The target was a DUF3168 domain-containing protein from Turicibacter sanguinis, possibly a single domain of it. Its binding site was a face of β-strands, mixing aromatic, aliphatic and charged side chains, together with the adjoining loops.

Target sequence: MSYQSYVTQILSDSRLTALLPNRTVYRLKAVSDVKVPYCTYLFYDESGAFYAEGKELETRHYIQIDINSNTDFTEIENVIRTLAKEQGWKKGAVYEDVDSQTGLLFKCLRFSFDY

Starting minibinder, 94 residues: NHFSKKQRKNALKELLLMFIGGLVVAAQLQRYVKQFLGPEERKKFEEIKNEIEEAKRKYKKGEISKEELNRESIEILRKYGADEAADELEKELQ

In silico complex, binder last:
């Protein structure tokens, strides 16, 4: 199973998707009529994590998961953090602000994992 | 939110594939561009995006096929040195 499919399966957990009007988390696919709250994610880096005989056997992947909402998204954030913890993902930077183009609140949660 | 040159290059690849591969929430893509890319990567992203948008316009007008759009997109990526993005797009089209 690819690392992309692995993440997709984790973020398809009903604990998360039930909180989203569109029942899904988006990667590499944007829907022009997406309803808030919605989540997106992307992979922004990778590096070698484990080598044998000069070959990379595991890769460290770095992802950012974004929450976008007009209202409080604490429950969505807590579920994402719970899913990440269950998988042993390493916590990274956290950032939140208001998107000046849309007026939406957003929060960026960064994680890394070896796969 | 300071990213290394390697991270900015990897992010550029991901954002190009996101732009090419689907319907894009424009504000979300622009937020990612501002967040992950420095000036050099932003300039390259915009140059590639502008040329691919022209190819997409030709496709929507029926002037080229979907296969031709895909080939033009790969050629544009390589023209600007975005070879990792081009390689990944070729694999997805096989």
């Amino acid at each position: 199973m690819s690392y992309q499919s692995y993440v997709t399966q984790i973020l398809s957990d009903s604990r998360l998707t039930a909180l989203l009007p569109n029942r899904t988390v988006y990667r590499l696919k944007a829907v022009s009529d997406v309803k808030v709250p919605y989540c997106t994610y992307l992979f922004y880096d990778e590096s070698g994590a484990f080598y044998a005989e000069g070959k990379e056997l595991e890769t460290r992947h770095y992802i950012q998961i974004d929450i976008n909402s007009n209202t409080d998204f604490t429950e969505i954030e807590n579920v994402i953090r719970t899913l990440a913890k269950e998988q042993g993902w390493k916590k990274g930077a956290v950032y939140e602000d208001v998107d000046s183009q849309t007026g939406l609140l957003f929060k960026c949660l960064r994680f890394s994992f070896d796969y | 939110n300071h990213f290394s040159k390697k991270q900015r290059k990897n992010a550029l690849k991901e954002l190009l594939l996101m732009f090419i591969g689907g319907l894009v929430v424009a504000a979300q893509l622009q937020r990612y561009v501002k967040q992950f890319l420095g000036p050099e990567e932003r300039k390259k992203f915009e140059e590639i995006k502008n040329e691919i948008e022209e190819a997409k316009r030709k496709y929507k007008k029926g002037e080229i096929s979907k296969e031709e759009l895909n080939r033009e997109s790969i050629e544009i990526l390589r023209k600007y040195g975005a070879d990792e993005a081009a390689d990944e797009l070729e694999k997805e089209l096989q």

The binder met this site mainly through its first two helices and the loop between them. Nothing was measured experimentally: structures and outcomes alike were computational predictions. Each mutant was made from, and compared with, the best design so far, called the parent.

## Mutant 1

V24S scored far below the parent. Val24, in the binder's connecting loop, had only grazed target Ala30, yet with serine no reliable complex was predicted. So slight a contact did not explain the drop.

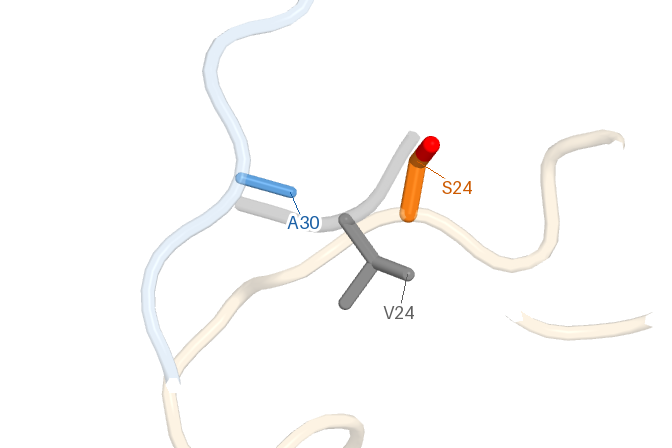
V24S overlaid on the parent's pose near target Ala30, with the old side chain gray, the new one orange and target residues blue. Each close-up shows one of several predicted models, with close polar atoms joined by dashes; only those that persist from model to model count as bonds in the text.

## Mutant 2

With L23P, the modelled interface deteriorated sharply, leaving the binder's placement uncertain. Its loop residue Leu23 had rested against target Ala30, and their backbones had shared a hydrogen bond. Proline lacks an amide hydrogen and restricts the backbone, which may have conflicted with the loop's arrangement in this parent.

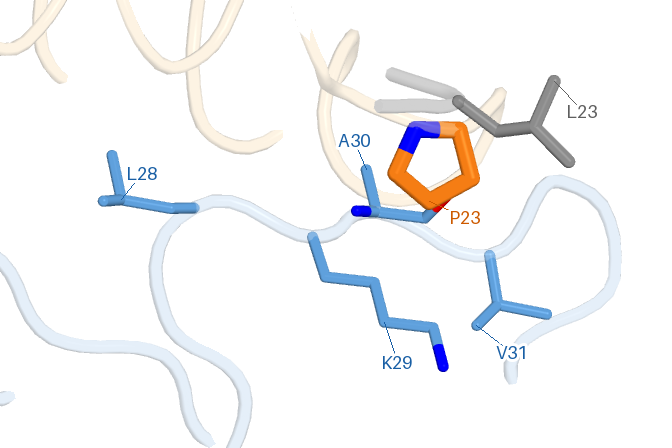
L23P overlaid on the parent's pose, beside target Leu28, Lys29, Ala30 and Val31.

## Mutant 3

M18I + F19Y + Q28I underperformed in silico. Gln28, in binder helix 2, had hydrogen-bonded to target Tyr38, Asp66 and Asn68; isoleucine, with no polar group, merely leaned on Tyr38. In helix 1, Ile18 kept methionine's contact with target Leu28, and position 19 had no stable partner either way. The lost hydrogen bonds were a plausible but unisolated cause.

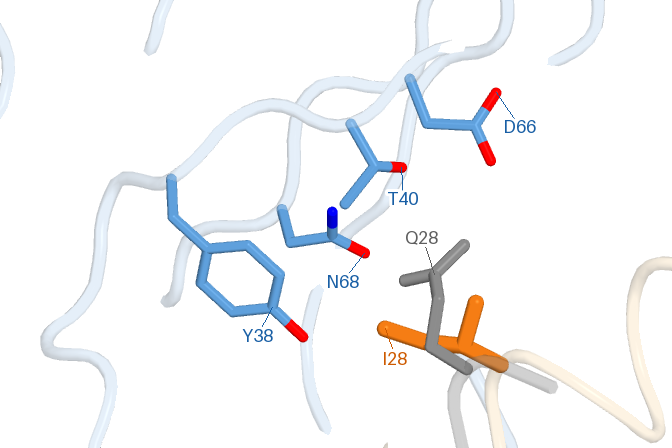
Q28I with target Tyr38, Thr40, Asp66 and Asn68.

## Mutant 4

R31E + Q35E + F36Q was expected to hurt badly, and gave no dependable pose. On binder helix 2, Arg31 had formed a salt bridge with target Asp99, Gln35 had hydrogen-bonded to target Gln64, and Phe36 had covered target Leu42, Tyr44 and Gln64. Either added negative charge near an aspartate or lost aromatic packing could have been responsible.

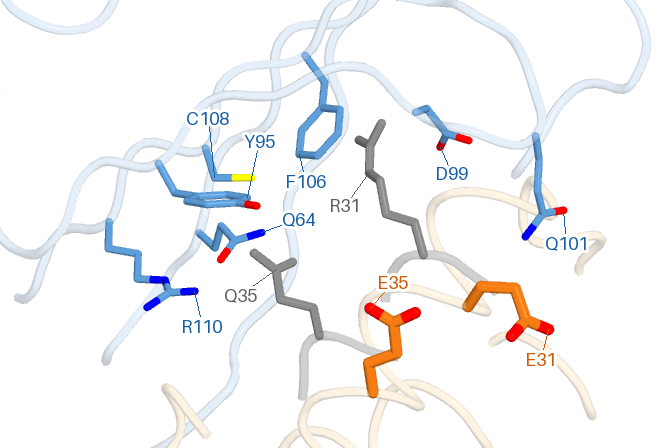
R31E + Q35E overlaid on the parent's pose, with target residues including Gln64, Asp99 and Phe106.

## Mutant 5

N10S + L15K + A27L scored far below the parent. Binder Asn10 had hydrogen-bonded to target Asp45, while Leu15 had brushed target Leu42 and Ala27 the target loop around Gln101. Lysine may have been a poor neighbour for nonpolar Leu42, but the mutant could not be placed reliably and the cause stayed open.

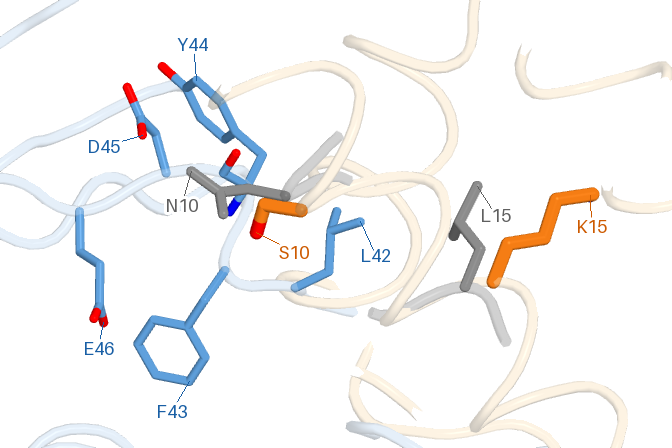
N10S + L15K overlaid on the parent's pose, along target Leu42 to Glu46.

## Mutant 6

N10F + V25N + Q30D outperformed the starting design in silico and became the parent. In helix 1, Phe10 traded asparagine's hydrogen bond to target Asp45 for packing across Tyr44, Asp45 and Glu46, suggesting that a broad ring suited this strand. Binder Asn25 gave up valine's contact with target Val34, and position 30 still only grazed target Gln101. Elsewhere, the binder's loop gained contacts with target Leu28 and Lys29, while its Lys6 lost a salt bridge to Asp45. No swap could be credited alone.

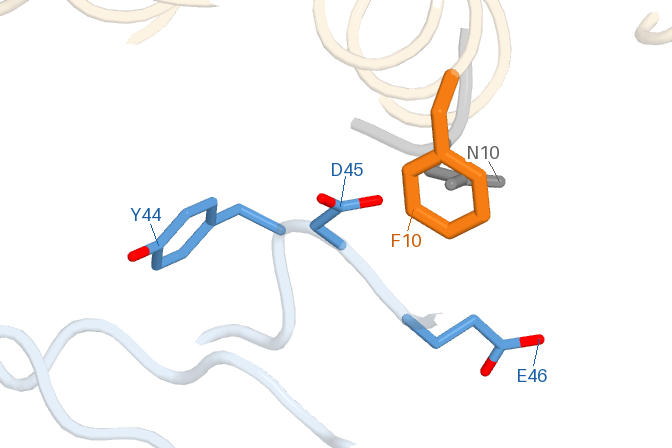
N10F with target Tyr44, Asp45 and Glu46.

## Mutant 7

H2N + M18I + R31Q underperformed severely in silico, with no trustworthy complex. Binder Arg31 had paired with target Asp66 and Asp99, hydrogen-bonded to Asn68 and lain against Phe106. Neutral glutamine cannot form salt bridges, making it the likeliest cause. Binder His2 had no steady partner, but changing Met18, which touched target Leu28 and Leu42, may also have mattered.

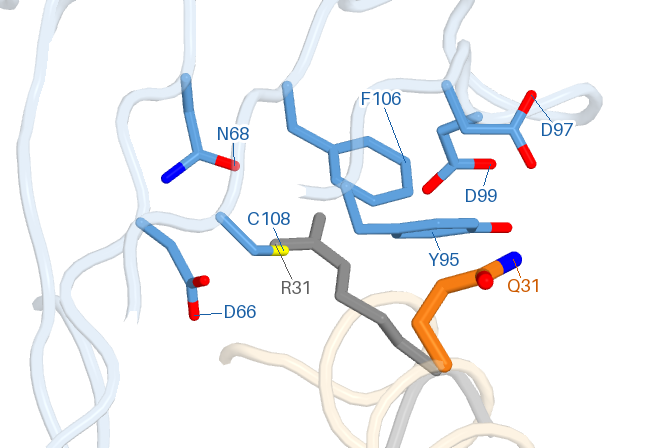
R31Q with target residues including Asp66, Asn68, Asp99 and Phe106.

## Mutant 8

The modelled interface deteriorated greatly with Q7E + L23A + R31N, and no pose was convincing. Binder Gln7 had hydrogen-bonded to target Asp45, which glutamate might repel. Alanine shortened binder Leu23, which had rested on target Leu28, and asparagine removed the charge facing target Asp66 and Asp99. Any of these could have contributed.

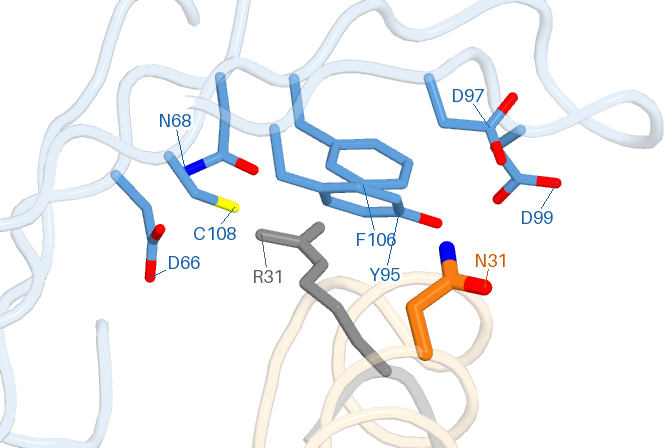
R31N with target residues including Asp66, Asp97, Asp99 and Phe106.

## Mutant 9

Q7R + F10N + Q35L scored below the parent. Binder Arg7 gained a salt bridge to target Asp45 and a hydrogen bond to Tyr62. Asn10 replaced the ring's broad packing with a hydrogen bond to Asp45, and Leu35 exchanged glutamine's bond to target Gln64 for contact with Tyr95. The result fitted a useful role for Phe10 without isolating it.

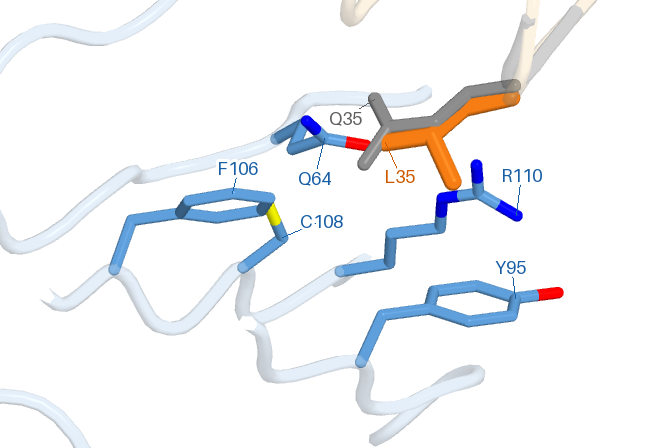
Q35L with target Gln64, Tyr95, Phe106, Cys108 and Arg110.

## Mutant 10

S4T + G22S + R31N was expected to hurt. Binder Asn31 still hydrogen-bonded to target Asp99, but arginine's salt bridges were gone. Ser22 lacked glycine's backbone bond to target Lys29, and position 4 still had no steady contact. The binder shifted and its Leu23 and Val24 came off target Leu28, so both charge and loop shape may have played a part.

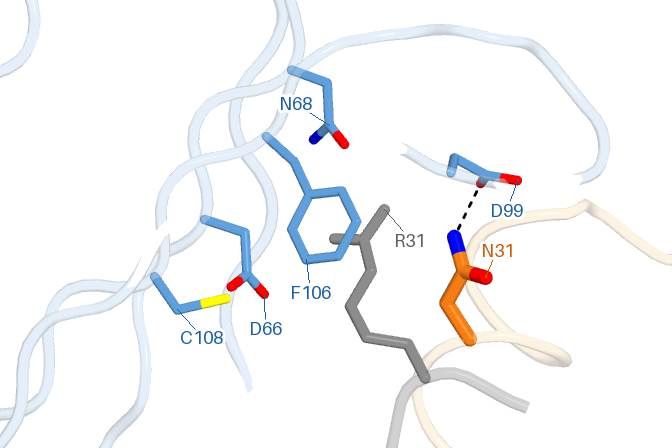
R31N with target Asp66, Asn68, Asp99, Phe106 and Cys108.

## Mutant 11

F36L alone scored far below the parent. Phe36, on binder helix 2, had lain against target Tyr44 and Arg110; with leucine the docking became uncertain. Hydrophobicity was apparently not enough, perhaps because a flat ring fits against tyrosine and arginine better than a smaller, branched chain.

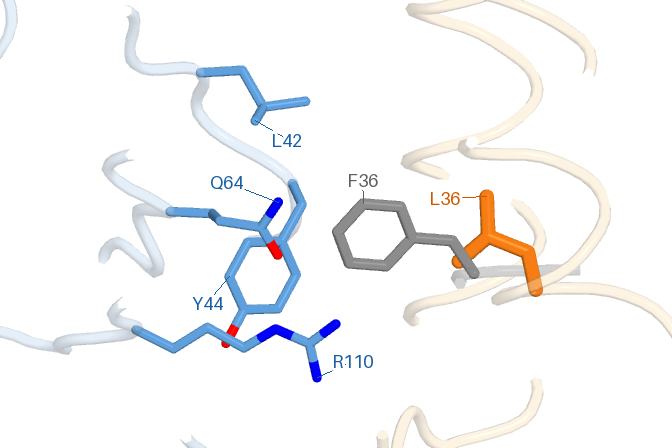
F36L overlaid on the parent's pose, with target Leu42, Tyr44, Gln64 and Arg110.

## Mutant 12

With M18I + L23P + Q28L the modelled interface improved, and all three swaps were carried forward. In this parent, binder Gln28 had hydrogen-bonded only to the backbone of target Leu28; leucine instead nestled against that residue and Thr40. Binder Ile18 also touched target Leu28, suggesting a small hydrophobic cluster. Pro23 lost the backbone bond to target Lys29, while the binder's Asn1 and Phe3 engaged target Arg110 and its Lys6 regained Asp45. L23P had been very costly alone in the starting design, so its effect evidently depended on the surrounding sequence.

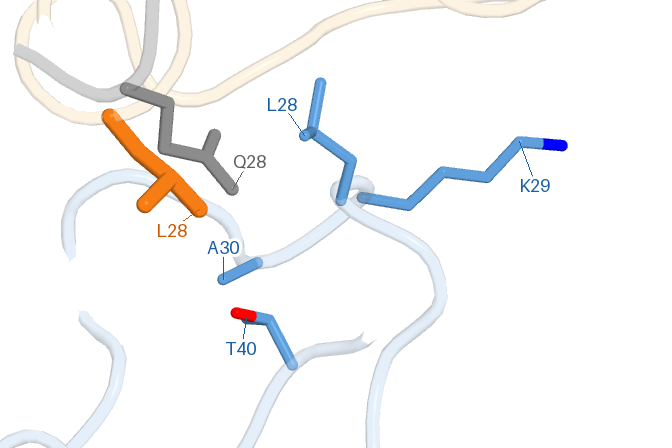
Q28L with target Leu28, Lys29, Ala30 and Thr40.

## Mutant 13

K6F + F10Y + L28E heavily underperformed the new parent in silico and yielded no reliable pose. The swaps removed the lysine paired with target Asp45, added a hydroxyl to the ring lying along target Phe43 to Glu46, and put a charge where leucine had met target Leu28 and Thr40. Their separate costs were unresolved.

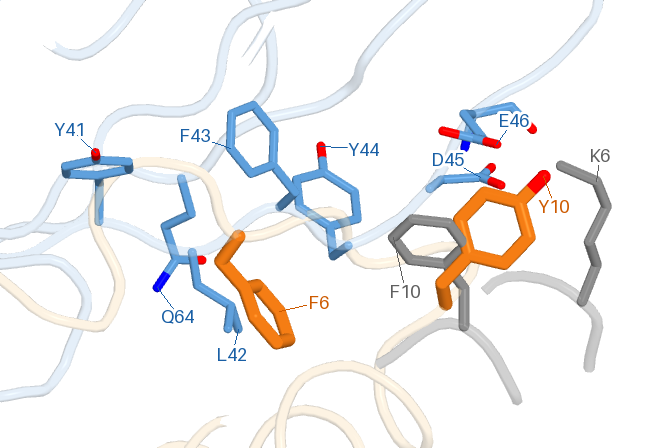
K6F + F10Y overlaid on the parent's pose, with target Tyr41 to Glu46 and Gln64.

## Mutant 14

L15F scored about level with the parent and was not kept. In binder helix 1, leucine had touched target Leu42, whereas the larger ring reached target Leu28. Binder Asn25 gained contact with target Ala30, but the binder's own Leu28 lost its packing, so gains and losses may have cancelled.

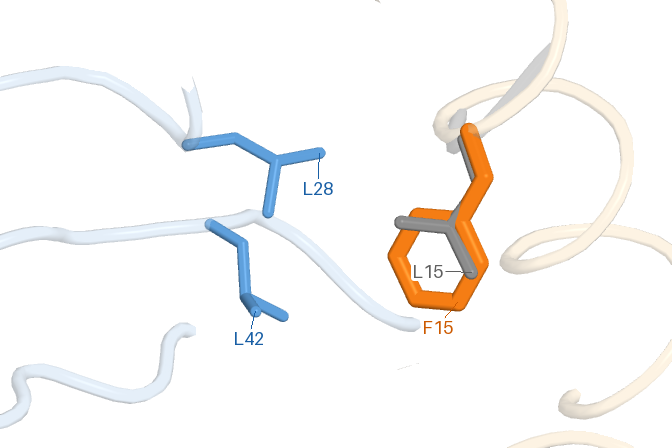
L15F with target Leu28 and Leu42.

## Mutant 15

K6M was expected to hurt greatly. Lys6, in binder helix 1, had formed a salt bridge with target Asp45 and a hydrogen bond to the Glu46 backbone. Methionine, similarly long but uncharged, left the complex poorly defined. This pointed to the amino group as important here, although mutant 6 had managed without those bonds.

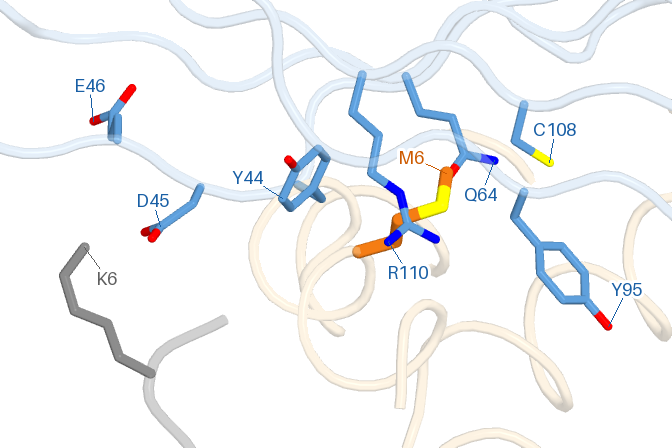
K6M overlaid on the parent's pose, with target residues including Tyr44, Asp45 and Glu46.

## Mutant 16

The modelled interface deteriorated with F3L + L29F + R31K. Binder Lys31 kept contact with target Asn68 and Phe106 but bridged neither Asp66 nor Asp99. Binder Leu3 held target Tyr44 but lost Arg110, and Phe29 settled against target Leu28. Arginine's forked head may span the two aspartates as lysine cannot, though the other swaps clouded that reading.

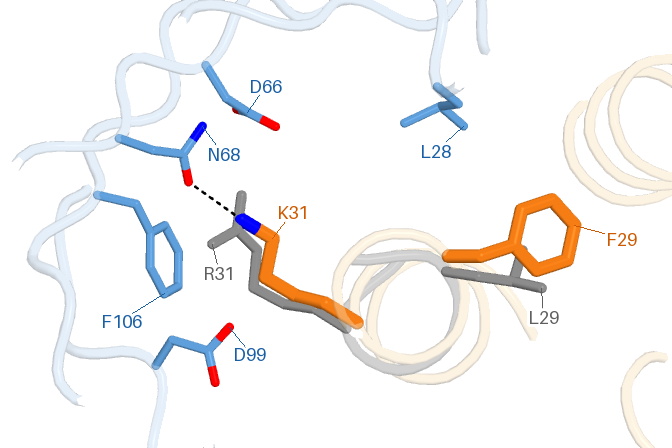
L29F + R31K with target Leu28, Asp66, Asn68, Asp99 and Phe106.

## Mutant 17

K6R + A11E + R31V scored far below the parent, with no credible docking. Valine had neither the reach nor the charge to replace binder Arg31 at target Asp66 and Asp99. Arg6 kept a positive charge but reshaped the partner of target Asp45, and Glu11 put an acid where alanine had skimmed target Tyr44. All three remained suspects.

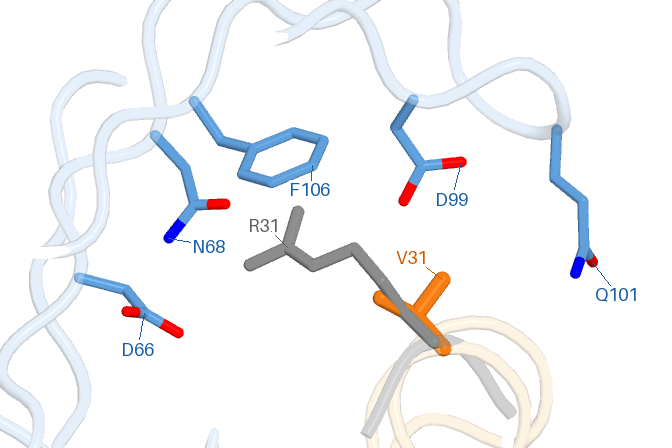
R31V overlaid on the parent's pose, with target Asp66, Asn68, Asp99, Gln101 and Phe106.

## Mutant 18

F10S + N25L + L28I underperformed by a wide margin in silico, and its placement was unreliable. Serine was probably too small to replace binder Phe10 along target Phe43 to Glu46. Binder Asn25 had made only glancing contacts, but isoleucine's different branching at position 28 might also have disturbed packing on target Leu28 and Thr40.

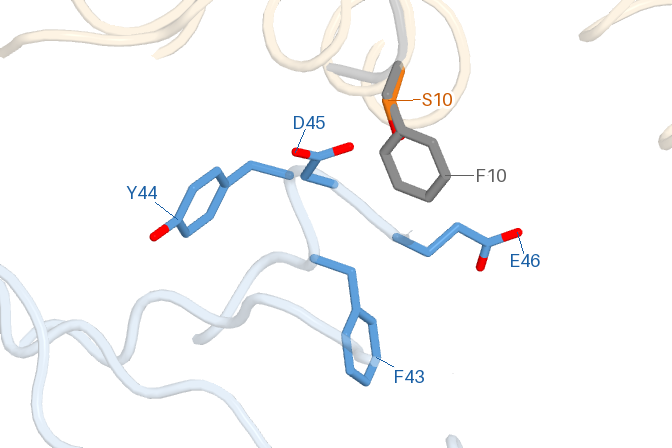
F10S overlaid on the parent's pose, with target Phe43, Tyr44, Asp45 and Glu46.

## Mutant 19

Q35M scored above the parent and was kept. On binder helix 2, glutamine's hydrogen bond to target Gln64 gave way to methionine packing against Phe106 and Cys108. The gain belonged to this swap alone, plausibly because a flexible, nonpolar chain fitted that aromatic and sulfur-containing patch. Leucine, in mutant 9, had met target Tyr95 instead.

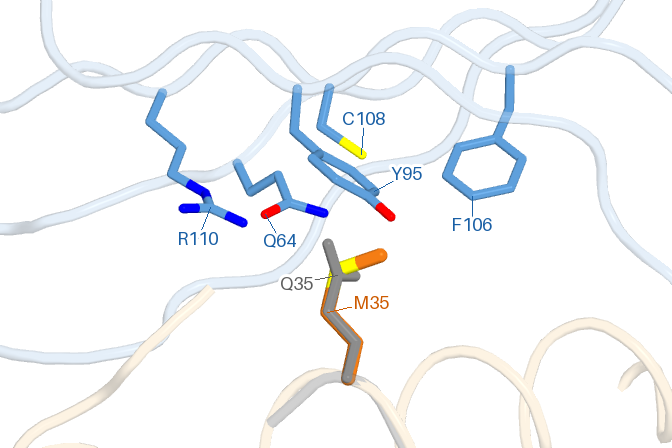
Q35M with target Gln64, Tyr95, Phe106, Cys108 and Arg110.

## The resulting design

Mutant 19 was the best overall and scored far above the start. It carried N10F + M18I + L23P + V25N + Q28L + Q30D + Q35M.

Final sequence: NHFSKKQRKFALKELLLIFIGGPVNAALLDRYVKMFLGPEERKKFEEIKNEIEEAKRKYKKGEISKEELNRESIEILRKYGADEAADELEKELQ

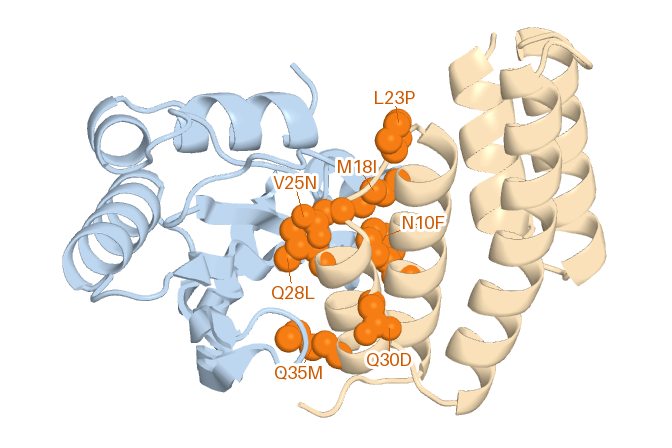
The final complex, with the target pale blue, the binder pale orange and side chains that differ from the start as orange spheres.

On binder helix 1, the predictions favored lysine at 6 against target Asp45 and phenylalanine at 10 along the same strand. Nonpolar residues at 15, 18 and 28 ended up against target Leu42, Leu28 and Tyr38, respectively.

On helix 2, they favored arginine at 31 between target Asp66 and Asp99, methionine at 35 on Phe106 and Cys108, and phenylalanine at 36 beside Tyr44. Single swaps supported positions 6, 35 and 36, whereas the evidence for 10 and 31 came from combinations. Binder Glu14, paired with target Arg27, and Tyr32, bonded to target Thr40 and Asp66, were never varied.

The predictions argued against neutralizing Lys6, replacing Arg31 even with lysine, shrinking the rings at 10 and 36, or putting serine at 24. They also suggested judging loop swaps afresh in each parent.